The binder covered a surface of strands and loops on a PKD domain-containing protein from Galactobacter valiniphilus. One part of this surface presented a leucine and two phenylalanines, and another a tryptophan among lysine and arginine side chains. The binder was a nanobody of 120 residues.

Target sequence: MASLPIPASALRSQLNGFSLRNANTNIYADGSSHTLNTTILGQSVTITVTPVRYDFGYGDGTSKTTSTPGGPLKDDGFETPTTTGHVYKETGKYSITLTTHYAGTFSVNGGPAQTIPGTATVNSTPMPLQIWRTKHYQVQAACTPGSTAPGCVPPGG

Starting nanobody: QVQLQESGGGLVQPGGSLRLSCAASGSDEPMDLMGWYRQDPGKGRELVALINFNGNAIYAGSVKGRFTISRDNAKNTVYLEMSSLKPEDTAVYYCNARSFDKRDDEHDFWGQGTQVTVSS

Here is the predicted structure of the unmutated complex.
């Protein structure tokens, strides 16, 4: 079980490495079942491993365990909470982690599938994520050249 | 000493198109995040679009489907392709570039702005 060559799930984020503070950040995995065919003592053995648990670490000291890998959204996802997603309260750089737990079955010579006791765990490559804030400026009056009113400060460094 | 220079603004009829450019100088590496903000007279500056180093973009809802942001990391330049322009898109458009330093502190830089006017 623990020695099986199971490929790691790939971590993904909706915008491929960035999101906004206080917005929903959709984080998900590409989890799938894997099949290994081998011969043991002259018998044809088929081993199937299926993901049953995902342990997400969000890099800010929080984590979440799910039974689903999640999936992508069709937009930025900022207004869409997802089962595997997270809301970051501070800007910064985070390292997202994932441990996938697999349950296994085997069959001999095409016979009935039998449960392999226990689970195997596989760690994904940590995924970097940058969390930014938007900047909004409000003004009390129309901006004129040379104005120092809030929201009118000329950009420059 | 990063400096940002915008170009490409002007006067256009409703339904028309413009392409804004913003080149960053004074940095040896491309910026982590680049984008466009706009400001009407008498109103606050609002986000138009952001694009990260990898080319993934977000847009304000008012411009989705009409504007496209892109970047050329070799030229350290960000572009805004604006189409189906409306009078409410009239504003000064400011380029913004941001990076985290080695202490993970955010630094941001602004261009001087370029006027876009949509008028019949």
């Amino acid at each position: 079980m623990a020695s099986l060559p199971i490929p790691a799930s790939a971590l993904r984020s909706q915008l491929n490495g960035f999101s906004l503070r206080n917005a929903n950040t959709n984080i998900y995995a590409d989890g799938s079942s894997h099949t290994l065919n081998t011969t043991i003592l002259g018998q044809s053995v088929t081993i199937t491993v299926t993901p049953v648990r995902y342990d997400f670490g969000y890099g800010d000291g929080t984590s979440k365990t799910t039974s689903t890998p999640g999936g992508p959204l069709k937009d930025d996802g900022f207004e869409t909470p997802t089962t595997t997603g997270h809301v970051y309260k501070e800007t910064g750089k985070y390292s997202i982690t994932l441990t996938t737990h697999y349950a296994g079955t085997f069959s001999v010579n095409g016979g009935p599938a039998q449960t392999i006791p226990g689970t195997a765990t596989v760690n994904s490559t940590p995924m970097p994520l940058q969390i930014w804030r938007t900047k909004h400026y409000q003004v009390q009056a129309a901006c004129t050249p040379g104005s120092t009113a809030p929201g009118c400060v000329p950009p420059g460094g | 000493q990063v400096q940002l220079q915008e170009s490409g603004g002007g006067l256009v009829q409703p339904g028309g198109s413009l392409r804004l450019s913003c080149a960053a100088s004074g940095s040896d590496e491309p910026m982590d995040l680049m984008g466009w903000y706009r400001q009407d007279p008498g109103k606050g500056r609002e986000l138009v679009a952001l694009i990260n180093f990898n080319g993934n973009a977000i847009y304000a809802g008012s411009v989705k489907g009409r504007f496209t942001i892109s970047r050329d990391n070799a030229k350290n330049t960000v572009y805004l392709e604006m189409s189906s322009l409306k009078p409410e898109d009239t504003a000064v458009y400011y380029c913004n570039a941001r990076s985290f330093d080695k202490r993970d502190d955010e630094h941001d830089f602004w261009g001087q702005g370029t006027q876009v006017t949509v008028s019949s």

Nothing was measured: all structures and effects on binding were computed predictions. Residues are numbered sequentially along each chain, without an antibody scheme.

The first step, N56S, altered a CDR2 asparagine that lay against target L15, N16 and F18 and hydrogen-bonded to N16. With this edit, the complex was predicted to form more readily. The serine touched target L15 and hydrogen-bonded to its backbone, while binder D32 gained contact with target Q130. A shorter side chain probably fitted better beside this target loop. The variant became the current lead.

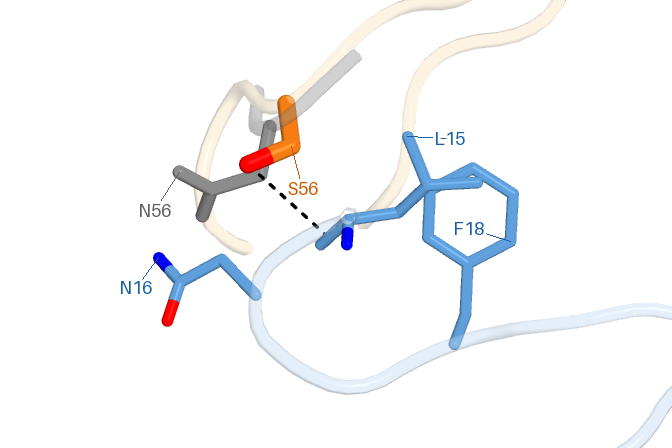
N56S beside target L15, N16 and F18, with the old side chain gray, the new one orange and target residues blue. Throughout, dashed lines are the polar contacts of just the one model drawn; some don't hold up in repeat predictions, and the text doesn't count them.

S99D+F100L changed CDR3, where S99 grazed target W132 and F100 rested on target G92, K93, Q130 and W132. In the prediction, the binder ended up binding far worse than the current lead. No reliable arrangement of the complex emerged. Either the lost aromatic ring or the added charge could have been responsible.

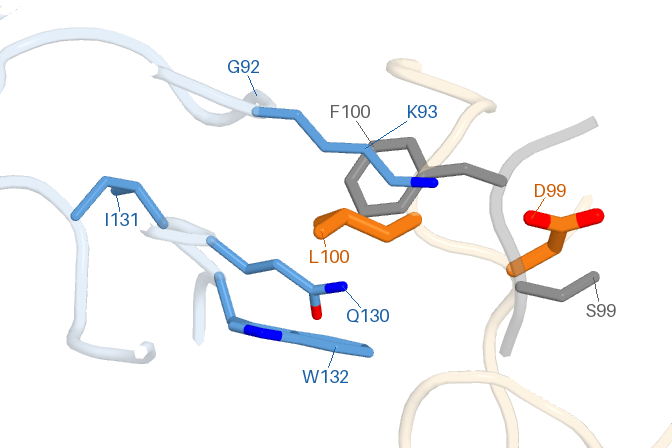
S99D+F100L with target G92, K93, Q130, I131 and W132.

L33F enlarged a CDR1 leucine that touched both F18 and W132 of the target. Once the binder acquired this edit, the complex was expected to be far less stable. The binder could not be placed with confidence, so it is only a guess that the rigid ring was too bulky for the space by the target's aromatic residues.

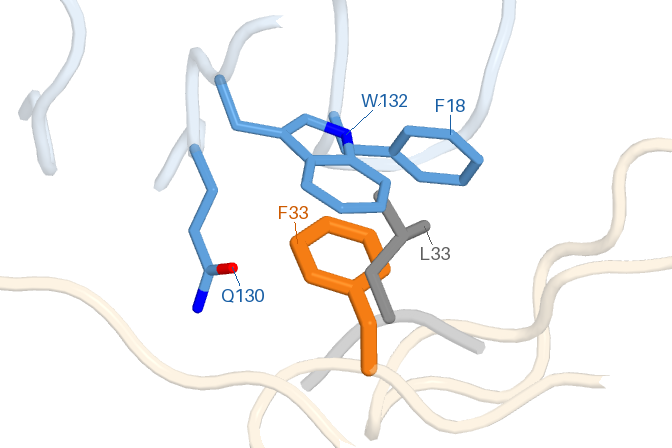
L33F near target F18, Q130 and W132.

S99N+D108P replaced the serine at the edge of target W132 and a CDR3 aspartate that formed a salt bridge with target K135. In simulations of the complex, this variant bound far less favorably than the current lead. Its contacts were uncertain. Proline removes the charge and restricts the backbone, but its effect could not be separated from that of the asparagine.

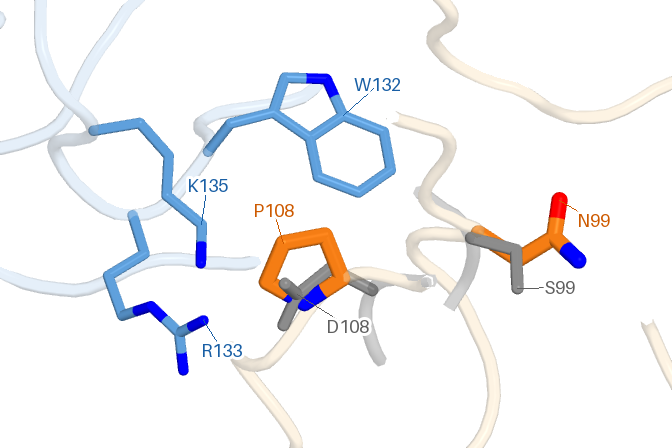
S99N+D108P laid onto the current lead's pose, with target W132, R133 and K135.

The next step was I58T+E106D. In the current lead, I58 of CDR2 met target L15 and F78, and E106 of CDR3 leaned on target W132. The pair was expected to weaken the complex greatly. No dependable binding geometry was found. Both replacements were smaller, and either might have withdrawn useful nonpolar contact.

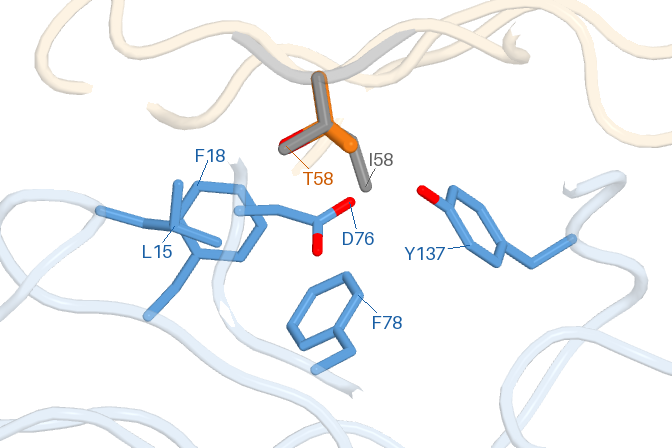
I58T superimposed on the current lead's pose, near target L15, F18, D76 and F78.

S56L replaced the serine that hydrogen-bonded to the backbone of target L15. With leucine there, the complex was predicted to form far less readily. The binder's position was left unresolved. A branched, nonpolar side chain may have crowded the polar backbone of the target loop.

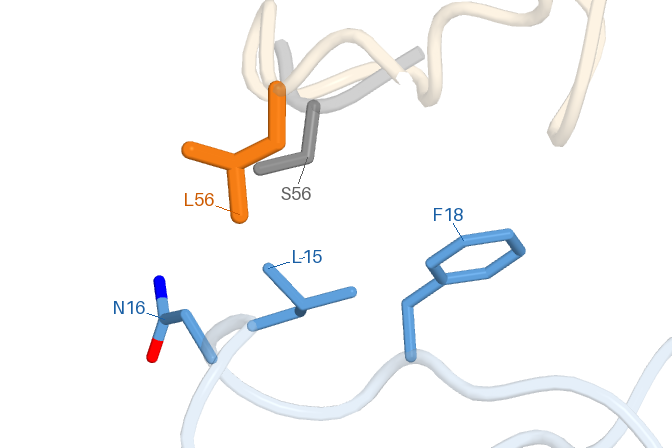
S56L beside target L15, N16 and F18.

S56G removed the same serine side chain, including the hydroxyl directed at target L15. The modelled binder ended up binding about as well as before, and the current lead was kept. Glycine only brushed target L15, N16 and F18. Elsewhere, binder Y37 gained a hydrogen bond to the backbone of target T134, binder R45 met target Y137, and the backbone of binder N54 bonded to target N16. Small size at position 56 thus seemed more important than the hydroxyl, although these gains may have compensated for its loss.

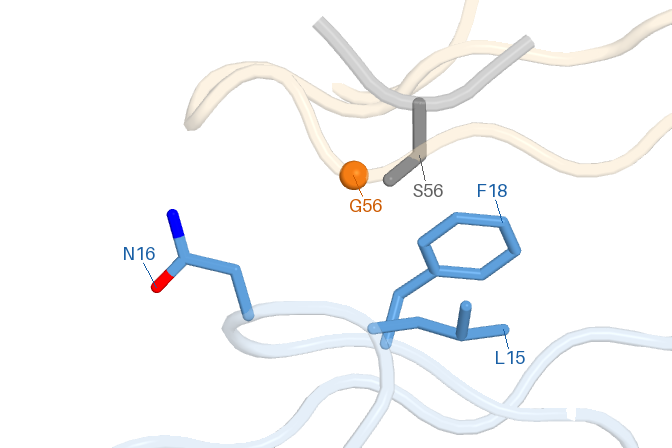
S56G beside target L15, N16 and F18.

R98M changed a CDR3 arginine that lay against target W132 and K135 and hydrogen-bonded to the backbone of target R133. Given this edit, the complex was computed to be less stable. Methionine retained only the W132 contact, the binder shifted, and its D104 lost a salt bridge to target K93. In this background, the arginine may have helped hold the binder's orientation.

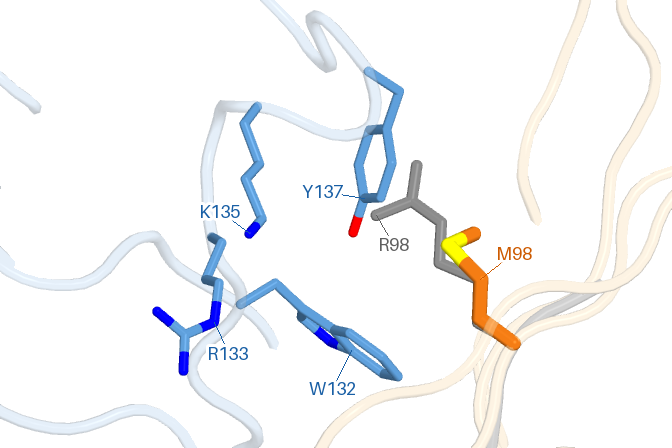
R98M with target W132, R133, K135 and Y137.

N54R replaced a CDR2 asparagine that hydrogen-bonded to the backbone of target N16. In simulations, the variant bound about as favorably as the current lead, and it was not carried forward. The arginine made only glancing contact with target N16, G17 and P128. The position probably lay at the rim of the interface, where a long side chain could extend into solvent.

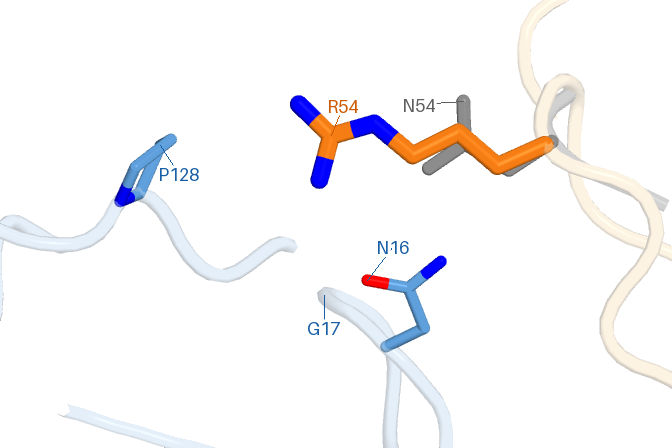
N54R near target N16, G17 and P128.

D32M+L33S altered neighbors in CDR1. D32 had touched target Q130 and W132, with a hydrogen bond to the former, and L33 had spanned target F18 and W132. These edits were expected to weaken the complex severely. The model settled on no trustworthy placement. Together with L33F, this suggested that position 33 suited a medium-sized hydrophobic residue, though the loss of D32 could also explain the result.

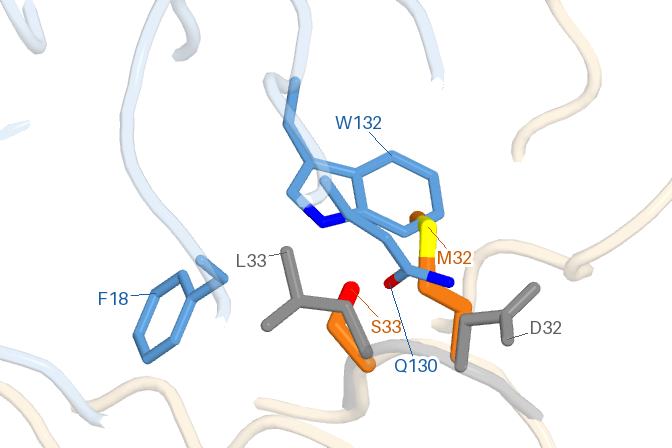
D32M+L33S laid onto the current lead's pose, with target F18, Q130 and W132.

S56R put a long, positively charged side chain in place of the serine bonded to target L15. After this edit, the complex was predicted to form less readily. Arginine touched target L15 and N16 but lacked the serine's hydrogen bond. Binder N52 also lost its bond to the backbone of target N16, and binder I58 lost contact with target L15, as though the added bulk had nudged CDR2 away.

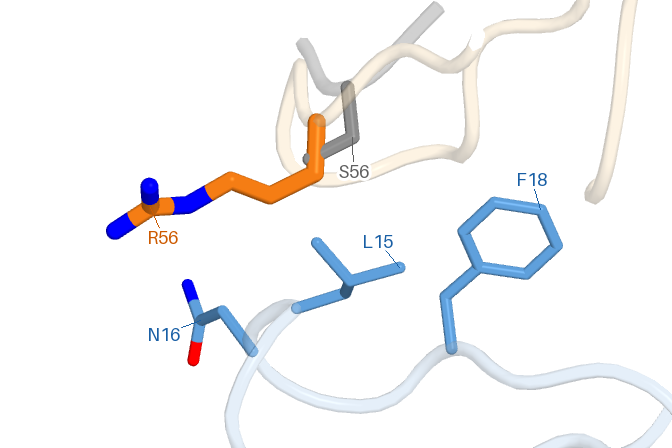
S56R beside target L15, N16 and F18.

S56E+F100L changed both the serine next to target L15 and the ring covering target G92, K93, Q130 and W132. As for this pair, predicted binding ended up far worse. The glutamate touched and hydrogen-bonded to target N16, while the leucine reached only target K93 and W132. Binder D32 lost its hold on target Q130, and binder N52 its bond to target N16. A larger residue at 56 and reduced coverage at 100 were both plausible causes.

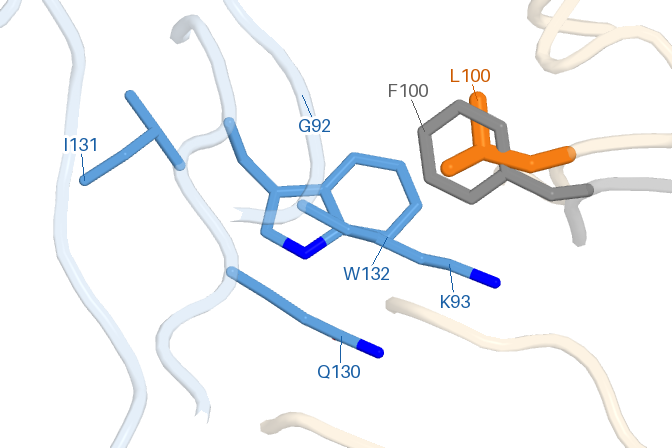
F100L with target G92, K93, Q130, I131 and W132.

I58Y+R98M replaced the isoleucine against target L15 and F78 and the arginine along target W132, R133 and K135. With both edits, the complex was predicted to be more stable, and the variant became the current lead. Y58 rested on target D76 and F78, and M98 on target W132. Binder L50 gained contact with target F18, while binder S56 and E106 gained hydrogen bonds to target N16 and T91, respectively. Because R98M alone had been unfavorable, the gain pointed to the tyrosine, whose broad ring may have covered the target loop better. Tyrosine was not tested alone, so whether it needed the methionine remained unknown.

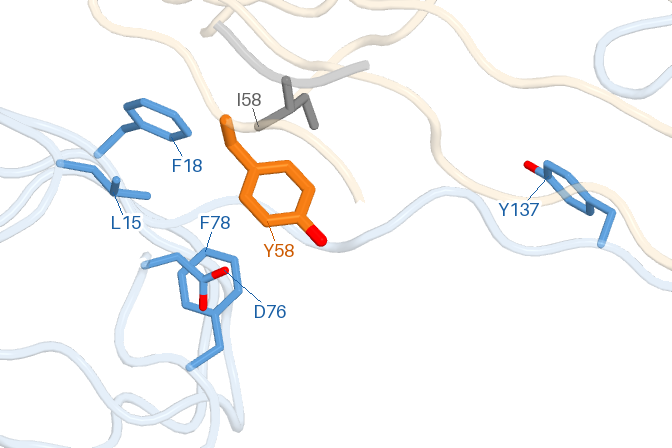
I58Y among target L15, F18, D76, F78 and Y137.

N54S+Y58D changed the asparagine bonded to the backbone of target N16 and the tyrosine lying on target D76 and F78. In simulations, this variant bound far less favorably than the current lead. No convincing bound structure was obtained. An aspartate at 58 would give up the ring and might repel target D76, although a contribution from N54S could not be excluded.

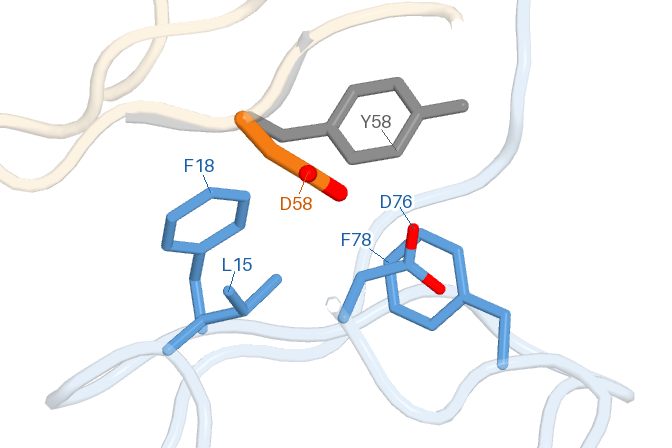
Y58D superimposed on the current lead's pose, near target L15, F18, D76 and F78.

D32V+E106L made two acidic residues nonpolar. D32 had touched target Q130 and W132, while E106 had contacted target T91 and W132, hydrogen-bonded to T91 and formed a salt bridge with target R133. The edits were expected to weaken the complex greatly. New contacts could not be assigned reliably. Either position, or both, may have needed a polar group.

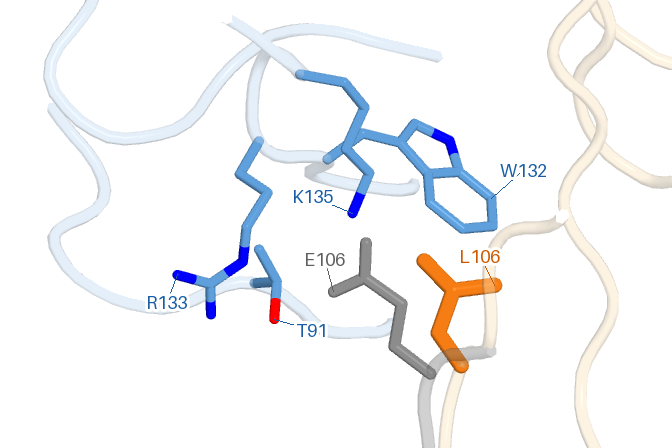
E106L laid onto the current lead's pose, with target T91, W132, R133 and K135.

E106Q exchanged that same glutamate, with its links to target T91, W132 and R133, for a neutral amide of similar size. With this edit, the complex was predicted to form more readily, and the variant became the current lead. Glutamine lay against target W132 and R133. Its backbone hydrogen-bonded to R133, and it also bonded to that residue's backbone. These interactions apparently outweighed the lost salt bridge and T91 bond, perhaps because an amide can donate hydrogen bonds and is less costly to bury than a carboxylate.

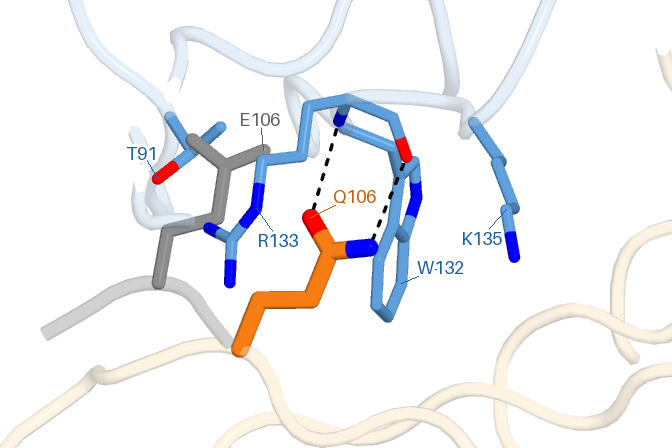
E106Q with target T91, W132, R133 and K135.

D28S+S99E altered a CDR1 aspartate with no persistent target contact and the CDR3 serine that skimmed target W132. The binder ended up with about the same predicted binding, and the current lead was retained. S28 still made no lasting contact and E99 only skimmed W132, although binder S56 regained its hydrogen bond to the backbone of target L15. Both edited positions seemed peripheral, which made the charge at 99 a less likely explanation for the S99D+F100L result.

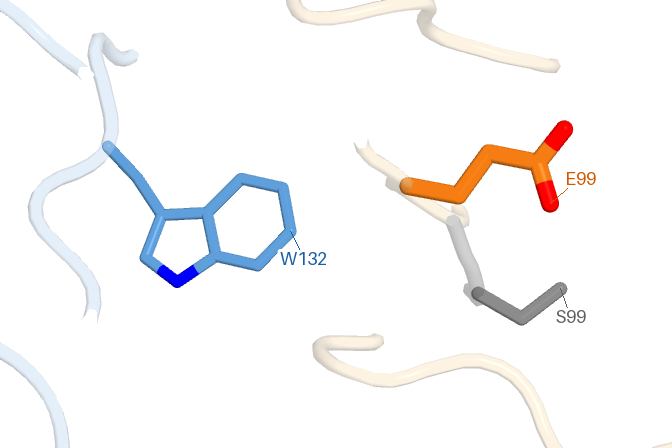
S99E beside target W132.

The best design overall carried N56S+I58Y+R98M+E106Q. It was predicted to bind far better than the starting nanobody, and its interface was modelled with confidence.

Final sequence: QVQLQESGGGLVQPGGSLRLSCAASGSDEPMDLMGWYRQDPGKGRELVALINFNGSAYYAGSVKGRFTISRDNAKNTVYLEMSSLKPEDTAVYYCNAMSFDKRDDQHDFWGQGTQVTVSS

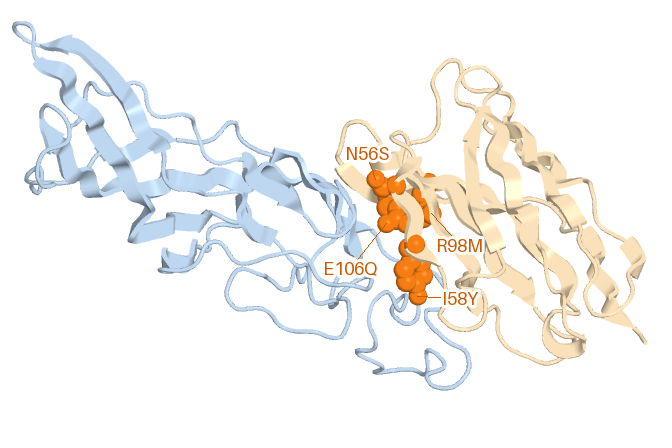
The whole final complex, with the target pale blue, the binder pale orange and the side chains of N56S+I58Y+R98M+E106Q as orange spheres.

The predictions favored a binder that covered two aromatic regions of the target. Target W132 was surrounded by binder D32, L33, M98, F100 and Q106. Here the preferred design had an aromatic ring at 100 and a neutral amide at 106 that bonded to target R133, with binder D104 pairing with target K93 and framework Y37 bonding to the backbone of target K135. Target F18 was covered by binder L33, L50 and N52. Nearby, the predictions favored a small residue at binder position 56 and a tyrosine at 58 against target D76 and F78. Binder positions 28, 54 and 99 tolerated some change.

The predictions argued against large side chains at 56, phenylalanine at 33, and methionine at 98 without the tyrosine at 58. Leucine at 100, serine at 33, small polar residues at 58, nonpolar residues at 32, aspartate or leucine at 106 and proline at 108 also called for caution, although each was seen only alongside another edit.